A tryptophan sits amid the largely helical site on this target, a dehydrogenase from Oceanospirillaceae, with hydrophobic and acidic side chains around it. The binder is an 84-residue minibinder. Every structure here, and every gain, loss or tie, is estimated by computation rather than measured.

Target sequence, possibly one domain of the protein: MTSFHQFHLNLLKLGYNNLLKQPPFDLSEDSYSSDADELLGLYQETITLYQEHASEAFDLGQALMIRLVRNYPQHTQLLARDLLWLFGGDCIHYLSDEEIEQFQALDEARYVKEGQNEAFDYLELRNAMIGEAPSQQKH

Starting binder: MIDLPNLSERERKILYYQIKKFVRRYAEQNGIEINPVTEALLEDLKRSAASSNDEFQEALDRFIERLPPPLREALEEFIERLLQ

Here is the predicted structure of the unmutated complex.
Amino acid sequence: MTSFHQFHLNLLKLGYNNLLKQPPFDLSEDSYSSDADELLGLYQETITLYQEHASEAFDLGQALMIRLVRNYPQHTQLLARDLLWLFGGDCIHYLSDEEIEQFQALDEARYVKEGQNEAFDYLELRNAMIGEAPSQQKH
Amino acid sequence: MIDLPNLSERERKILYYQIKKFVRRYAEQNGIEINPVTEALLEDLKRSAASSNDEFQEALDRFIERLPPPLREALEEFIERLLQ
């Protein structure tokens, strides 16, 4: 049974590991530019804060997502759309109207279930309403 | 307290979603229950997003007025940042 929080934490961790396989992050640490080091540090801190349920995770997560889409556009395909919705802010502008409606509907369905104290698997709910998560569709 | 610029219908709907997400997250993180009056005002904000800037501004003012002061201040700062 996957909670909402665990689902997004898993996406963050998977995204980090996948990013490390891509240029310029697939080089040895001695080869990283200061910009690449800063991005990886921001990513790691975002994961830590989100795992700890720290409210600051959302400011850092927004900054992380924006930096990825603007400064590393070659890697935006690796970025789970769920994370753009989760962190919100300016990140929402990178989602289509259809994606926004789907995530909004998913949020409402979750809010109803949580308000009823209904036990549910978030991954199953998401897949039923939107389709398979991007991490499940990776080859 | 926040004077909105002219927004398109799409921009108003996105801002509504952002406000709803922010308030629900804040409430969850701080153990706050959102009372039924606040939920009703949030629904009014949703409907006004499809209407006009004036109606949306009025609905936002009514919604913000009902929030506990710490949440109101946090939300106003969040909205101001989005509108920059």

The binder's first helix lies across the target's Trp85, Ile92 and Ile100, with support from its second and fourth helices. Each round makes replacements in the binder, starting from the best design so far and compared with it.

Q: Round 1 changes serine 51 to lysine and arginine 81 to lysine. Ser51, in helix 2, has no steady target contact, while Arg81, in helix 4, forms a salt bridge with target Asp59. What happens?

A: Predicted affinity increases, and both replacements are carried forward. Lys51 makes no steady contact and Lys81 only grazes Asp59, so the contacts do not explain the gain.

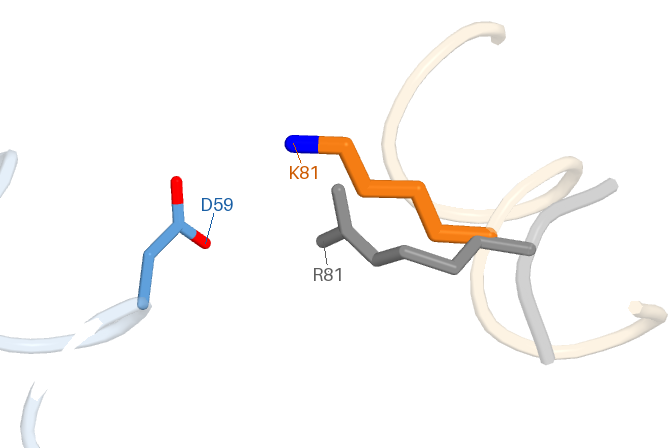
Arginine 81 to lysine beside target Asp59, with the old side chain gray, the new one orange and the target blue. Dashes in these pictures mark polar contacts in a single prediction; only those that persist from model to model count as bonds in the text.

Q: What about glutamate 11 to aspartate, tyrosine 26 to valine and aspartate 54 to glutamate? These positions, in helices 1 and 3, have no steady target contact.

A: The design ranks about the same and is not kept. The new side chains make no steady contact either, which probably explains the tie.

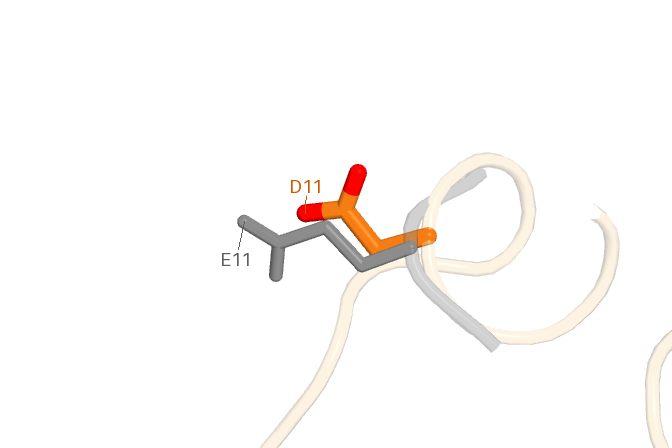
Glutamate 11 to aspartate, with no target residue close enough to draw.

Q: In helix 1, Arg10 pairs with target Asp97, Ile14 rests on target Ile92 and Ile100, and Gln18 hydrogen-bonds to the backbone of target Gly89. What follows from arginine 10 to leucine, isoleucine 14 to methionine and glutamine 18 to methionine?

A: The variant is predicted to bind far worse, with no reliable placement on the target. Leucine cannot form the salt bridge and methionine is a poor hydrogen-bond partner, so lost polar contacts are a plausible cause.

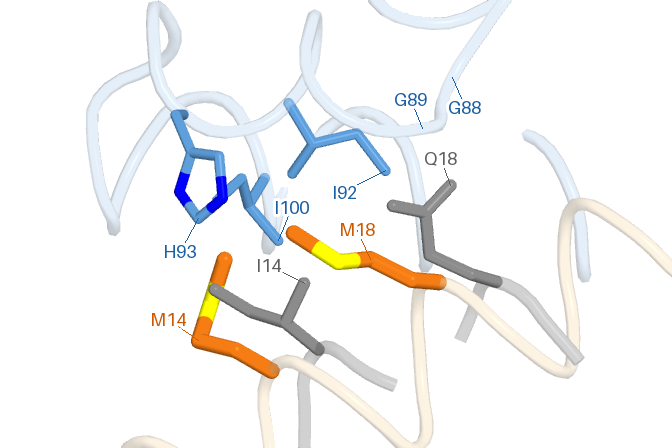
Glutamine 18 to methionine and isoleucine 14 to methionine near target Gly89, Ile92 and Ile100.

Q: Round 4 tries tyrosine 17 to arginine, arginine 25 to isoleucine and glutamine 29 to histidine along helix 1. On the target, Tyr17 lies against Ile100 and Gln104 and hydrogen-bonds to Glu101, Arg25 touches Phe58, and Gln29 touches Ser55. How does it fare?

A: It ranks far worse, and its binding position is uncertain. Putting a charge against hydrophobic Ile100 may be costly, though the other replacements could contribute.

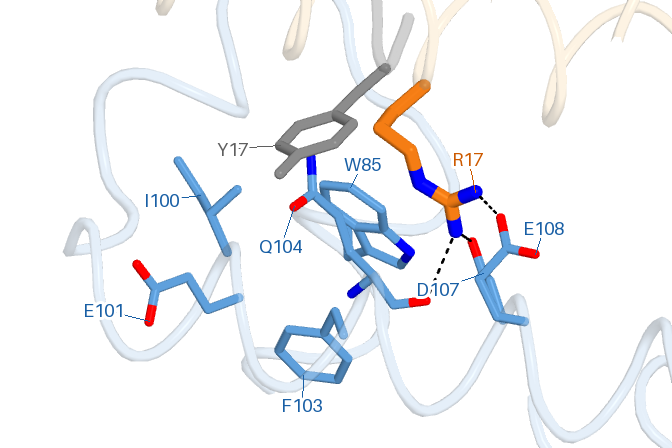
Tyrosine 17 to arginine among target Trp85, Ile100, Glu101 and Gln104.

Q: And tyrosine 17 to tryptophan, glutamine 18 to asparagine and arginine 24 to isoleucine? Tyr17 and Gln18 have the contacts just described, while Arg24, also in helix 1, pairs with target Glu108 and leans on target Tyr111.

A: The modelled interaction gets weaker. Trp17 adds packing on target Trp85 but lacks the Glu101 bond, Asn18 keeps the Gly89 bond, and Ile24 retains only Tyr111. The binder's Lys13 and Glu39 also lose polar contacts. These losses, including the Glu108 salt bridge, seem to outweigh the added packing.

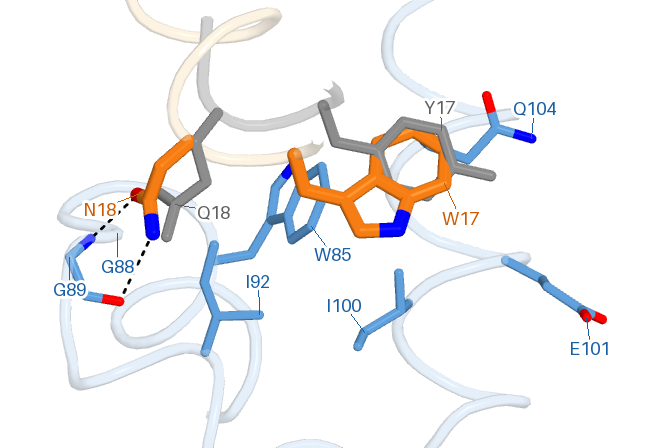
Tyrosine 17 to tryptophan and glutamine 18 to asparagine near target Trp85, Gly89 and Ile100.

Q: Round 6 combines glutamate 11 to aspartate, glutamine 18 to aspartate and phenylalanine 78 to tyrosine. Glu11 has no steady partner, Gln18 bonds to target Gly89, and Phe78, in helix 4, only brushes target Gln62. What is the result?

A: This design is predicted to bind better and becomes the best design so far. Asp11 hydrogen-bonds to target His93, Asp18 keeps the Gly89 bond and touches target Ile92, and Tyr78 hydrogen-bonds to Gln62, probably through its added hydroxyl. The binder's Arg10 gains a backbone bond to target Leu95, while contacts with target Glu101 disappear. The new bonds likely help, but no replacement earns sole credit, and Asp11 made no steady contact in round 2.

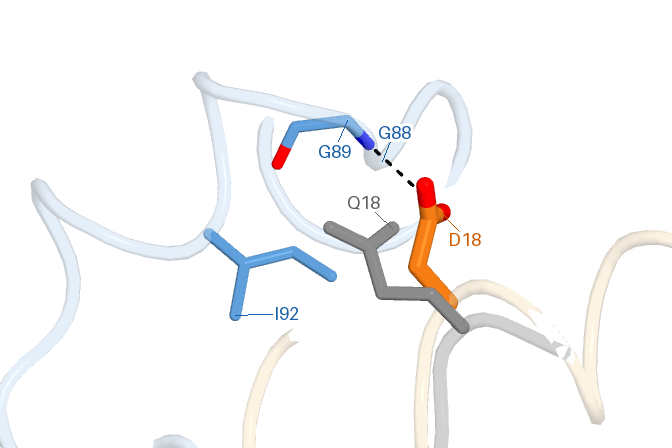
Glutamine 18 to aspartate beside target Gly88, Gly89 and Ile92.

Q: Arg10 holds target Leu95 and Asp97. Lys21, in helix 1, lies on target Trp85 and bonds to its backbone, and Glu39, in helix 2, hydrogen-bonds to target Tyr111. What comes of arginine 10 to glutamine, lysine 21 to arginine and glutamate 39 to arginine?

A: Predicted affinity decreases sharply, and no trustworthy complex emerges. Neutralizing position 10 and reversing the charge at 39 could each disrupt a polar contact.

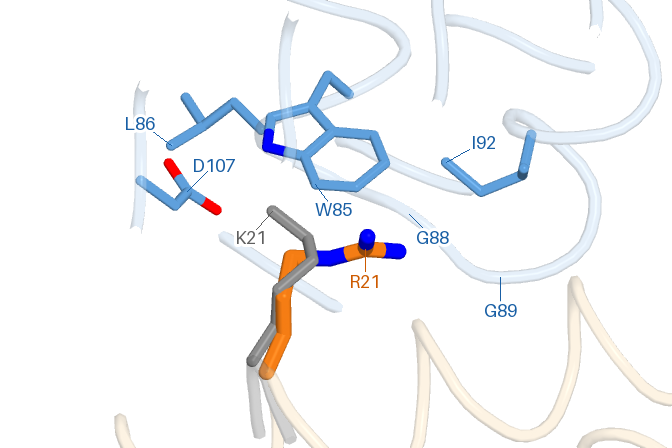
Lysine 21 to arginine near target Trp85, Leu86 and Asp107.

Q: How about arginine 10 to phenylalanine, arginine 24 to phenylalanine and arginine 25 to lysine? These arginines meet target Leu95 and Asp97, Glu108 and Tyr111, and Phe58, respectively.

A: The combination is computed to be very unfavorable, with no dependable binding position. Phenylalanine cannot pair with a carboxylate, so the lost salt bridges are likely contributors.

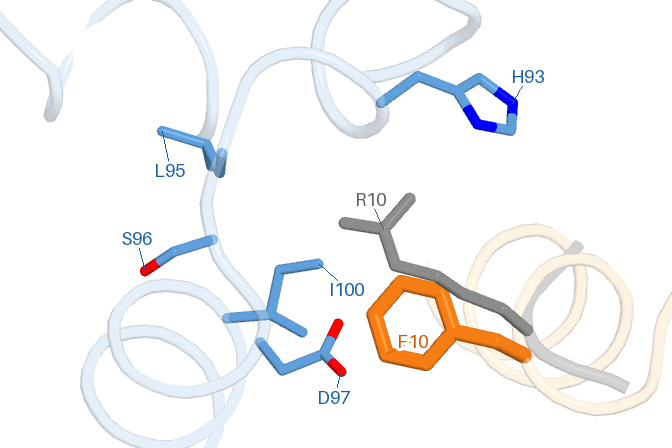
Arginine 10 to phenylalanine, laid onto the earlier design's pose, near target His93, Leu95 and Asp97.

Q: Round 9 makes arginine 10 to tyrosine and lysine 20 to leucine. Both old helix 1 residues form salt bridges, with target Asp97 and Glu108 respectively. What does the model give?

A: The variant ranks far worse. Tyr10 merely skims the target around Asp97, and Leu20 hardly reaches target Gln104 or Glu108. These acidic patches appear to prefer long, positively charged partners.

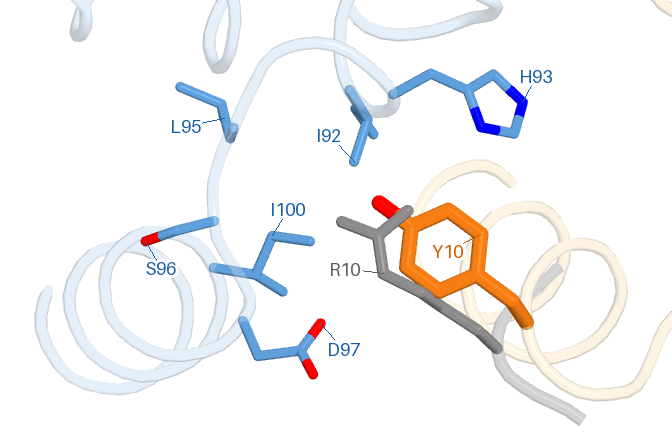
Arginine 10 to tyrosine near target His93, Leu95, Asp97 and Ile100.

Q: What do aspartate 11 to alanine, lysine 21 to glutamate and glutamate 39 to tyrosine do? The old residues hydrogen-bond to target His93, the Trp85 backbone and Tyr111, respectively.

A: The design is predicted to bind much worse and cannot be placed with confidence. Neither alanine at 11 nor glutamate at 21 is suited to making the old bond, and Glu21 may also be repelled by nearby target Asp107.

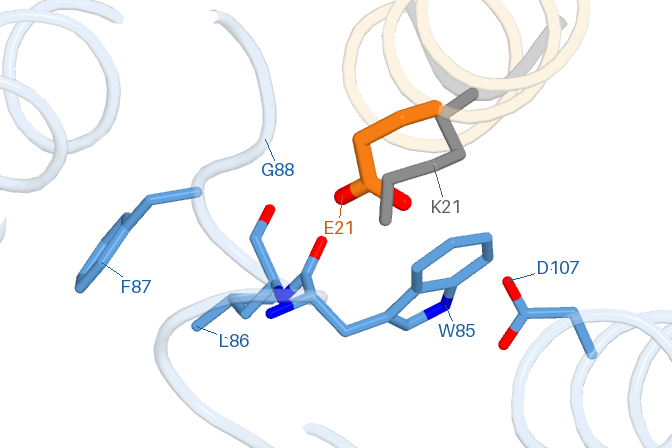
Lysine 21 to glutamate near target Trp85, Leu86 and Asp107.

Q: Round 11 pairs lysine 21 to histidine with glutamate 39 to lysine, at the residues holding target Trp85 and Tyr111. What happens?

A: The modelled interaction gets much weaker. His21 still lies on Trp85 and hydrogen-bonds to it and to target Asp107, but Lys39 finds no steady partner. The binder's Asp11, Ile14 and Tyr78 each lose some packing, suggesting a looser fit overall.

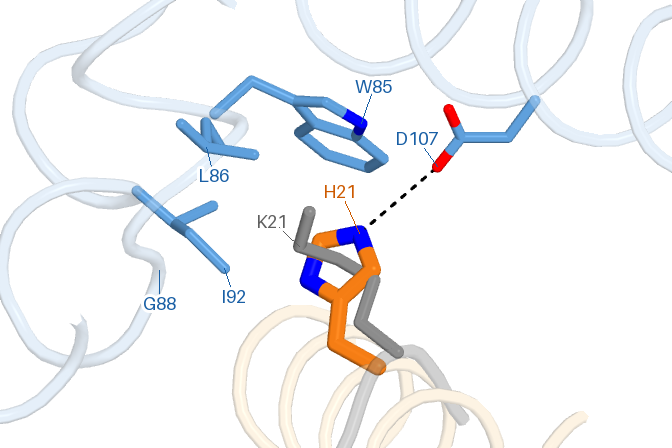
Lysine 21 to histidine beside target Trp85 and Asp107.

Q: Asp11 bonds to target His93, Lys20 pairs with target Glu108, and Arg25 rests on target Phe58. What follows from aspartate 11 to glutamate, lysine 20 to serine and arginine 25 to lysine?

A: Predicted affinity decreases greatly. Lys25 keeps Phe58, but Glu11 scarcely touches His93 and Ser20 has no steady contact. The binder's Arg24 also loses Glu108, and its Glu39 loses target Tyr111. Leaving Glu108 without its salt bridges probably matters.

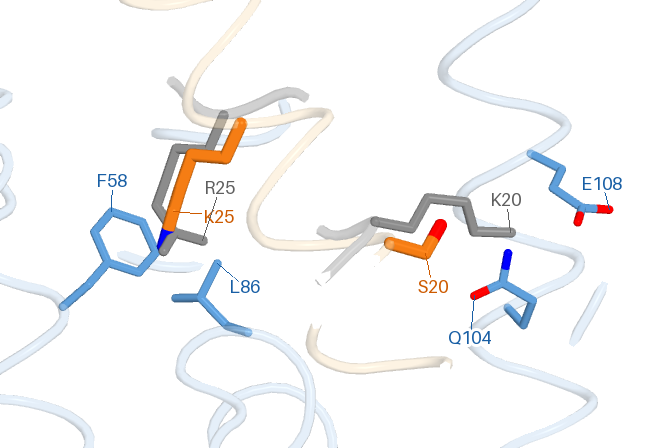
Arginine 25 to lysine and lysine 20 to serine near target Phe58, Gln104 and Glu108.

Q: Round 13 tries glutamine 29 to methionine and isoleucine 34 to glutamate. Gln29 now only brushes target His53, Ser55 and Phe58, and Ile34, in a loop, grazes target Tyr111. How does it rank?

A: It ranks about level and is not kept. Met29 settles on Ser55, and Glu34 touches and hydrogen-bonds to Tyr111. These contacts may be too peripheral to add much.

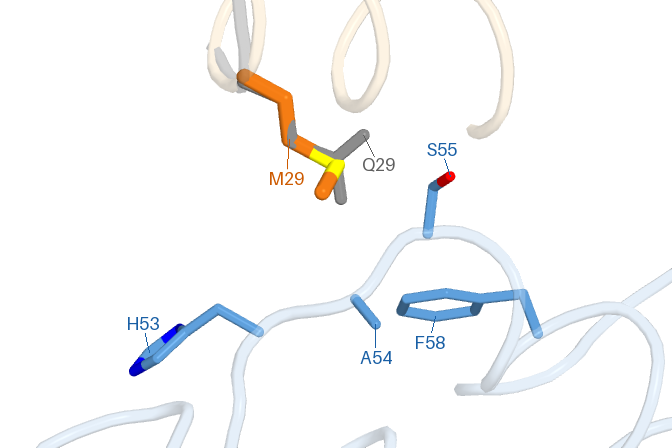
Glutamine 29 to methionine near target His53, Ser55 and Phe58.

Q: And isoleucine 14 to valine with tyrosine 78 to phenylalanine? Ile14 nestles against target Ile92, His93 and Ile100, while Tyr78 bonds to target Gln62.

A: The pair is computed to be unfavorable. The shorter Val14 no longer reaches Ile100, and Phe78, lacking the hydroxyl, loses the Gln62 bond. The binder's Asp11 and Asp18 lose packing too. Either replacement could account for the decline.

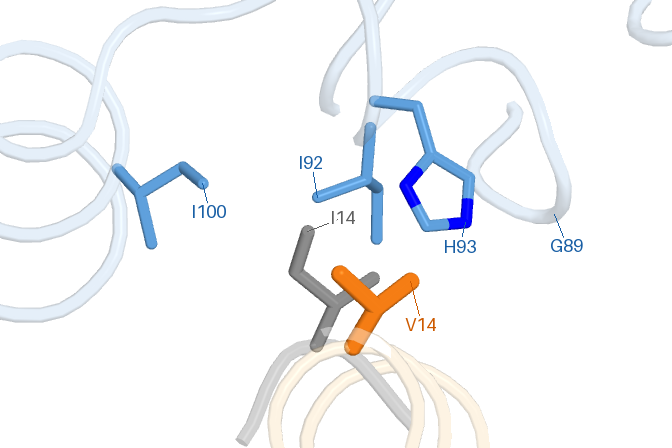
Isoleucine 14 to valine near target Ile92, His93 and Ile100.

Q: Round 15 makes arginine 10 to asparagine, tyrosine 17 to serine and arginine 25 to asparagine. On the target, Arg10 holds Leu95 and Asp97, Tyr17 covers Trp85, Ile100 and Gln104, and Arg25 meets Phe58. What results?

A: The variant is predicted to bind far worse, with no convincing placement. All the new side chains are shorter, probably leaving hydrophobic surface uncovered and Asp97 unpaired.

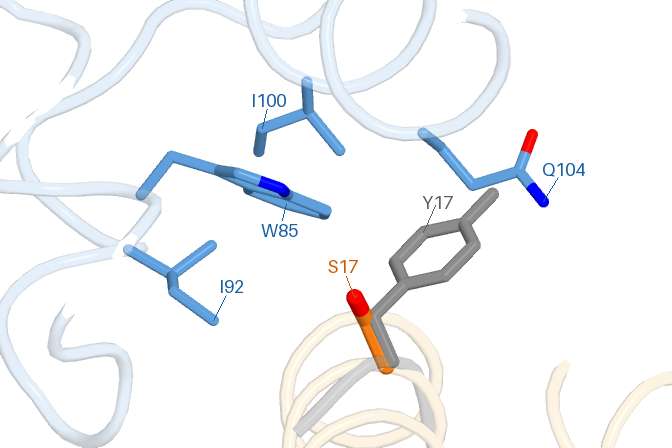
Tyrosine 17 to serine, laid onto the earlier design's pose, near target Trp85, Ile100 and Gln104.

Q: What of tyrosine 17 to methionine and glutamate 28 to aspartate? Tyr17 covers that same patch, and Glu28, in helix 1, sits near the like charge of target Glu114.

A: Predicted affinity is essentially unchanged, and the variant is not kept. Met17 preserves the packing on target Trp85, Ile100 and Gln104, while Asp28 has no steady contact. This suggests that position 17 needs hydrophobic bulk more than a ring, though relief of repulsion at 28 could mask a small cost.

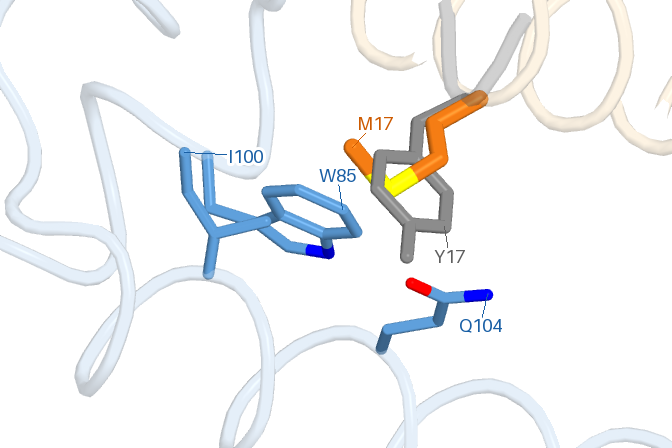
Tyrosine 17 to methionine against target Trp85, Ile100 and Gln104.

Q: Arg24 and Glu39 both touch target Tyr111, and Arg24 also pairs with target Glu108. What comes of arginine 24 to threonine and glutamate 39 to leucine?

A: The modelled interaction gets weaker. Thr24 keeps Tyr111 but loses the salt bridge, and Leu39 makes no steady contact. As in round 5, packing on Tyr111 seems not to make up for the missing polar contacts.

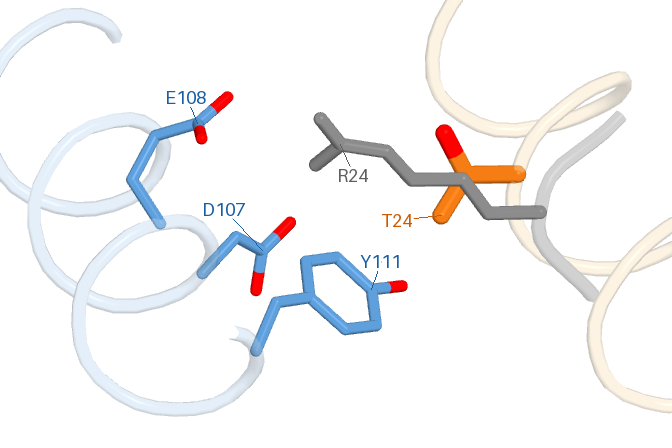
Arginine 24 to threonine near target Asp107, Glu108 and Tyr111.

Q: Round 18 combines lysine 21 to arginine, arginine 25 to tyrosine and leucine 82 to arginine. Lys21 holds target Trp85, Arg25 rests on target Phe58, and Leu82, in helix 4, touches target Gly89. How does it fare?

A: It ranks far worse. Yet the old contacts persist, Arg21 adds a backbone bond to target Leu86, and Arg82 gains a salt bridge with target Asp90 and a hydrogen bond to target His93. The contacts do not explain this result.

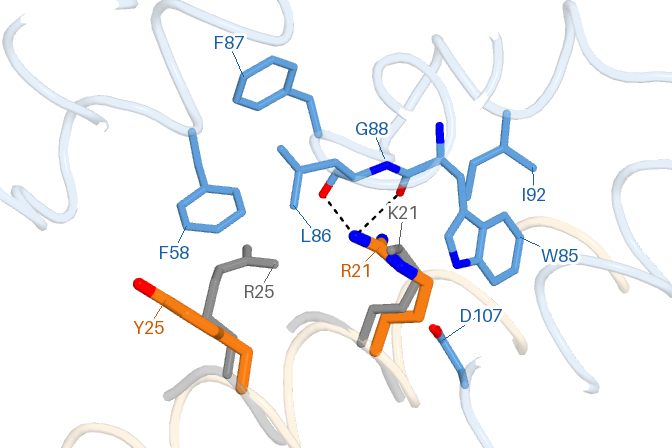
Lysine 21 to arginine and arginine 25 to tyrosine near target Phe58, Trp85 and Leu86.

The best design overall comes from round 6 and is predicted to bind far better than the start. It carries glutamate 11 to aspartate, glutamine 18 to aspartate, serine 51 to lysine, phenylalanine 78 to tyrosine and arginine 81 to lysine. In its confidently modelled interface, Lys81 does form a salt bridge with target Asp59.

Final binder: MIDLPNLSERDRKILYYDIKKFVRRYAEQNGIEINPVTEALLEDLKRSAAKSNDEFQEALDRFIERLPPPLREALEEYIEKLLQ

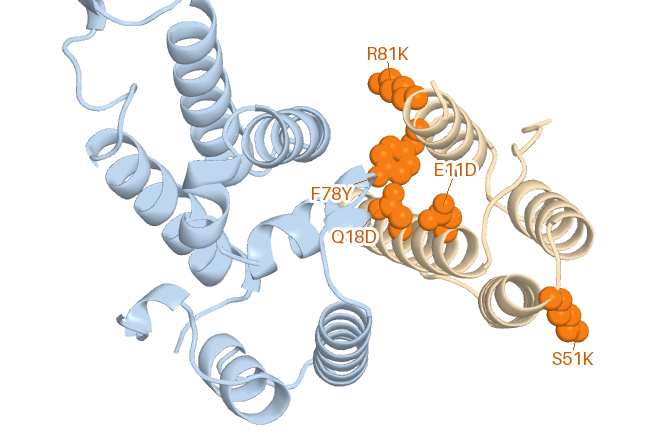
The final complex, with the target pale blue, the binder pale orange and side chains that differ from the start as orange spheres.

Q: What does this target want from a binder?

A: The predictions favor a helix with hydrophobic side chains at its center and long positive ones on either side. Binder Ile14 and a bulky residue at 17, tyrosine or methionine, cover target Ile92, Ile100 and Trp85. Binder Arg10 pairs with target Asp97, Lys20 and Arg24 with target Glu108, and Lys21 and Arg25 lie on target Trp85 and Phe58. Hydrogen bonds complete the fit, from binder Asp11, Asp18, Glu39 and Tyr78 to target His93, Gly89, Tyr111 and Gln62, respectively.

The predictions disfavor removing the charges at 10, 20 and 24, shrinking 14, making 17 small or charged, and replacing 21, 25 or 39, even when the replacement keeps or adds contacts. Because replacements always came in groups, these preferences are inferred from patterns across rounds.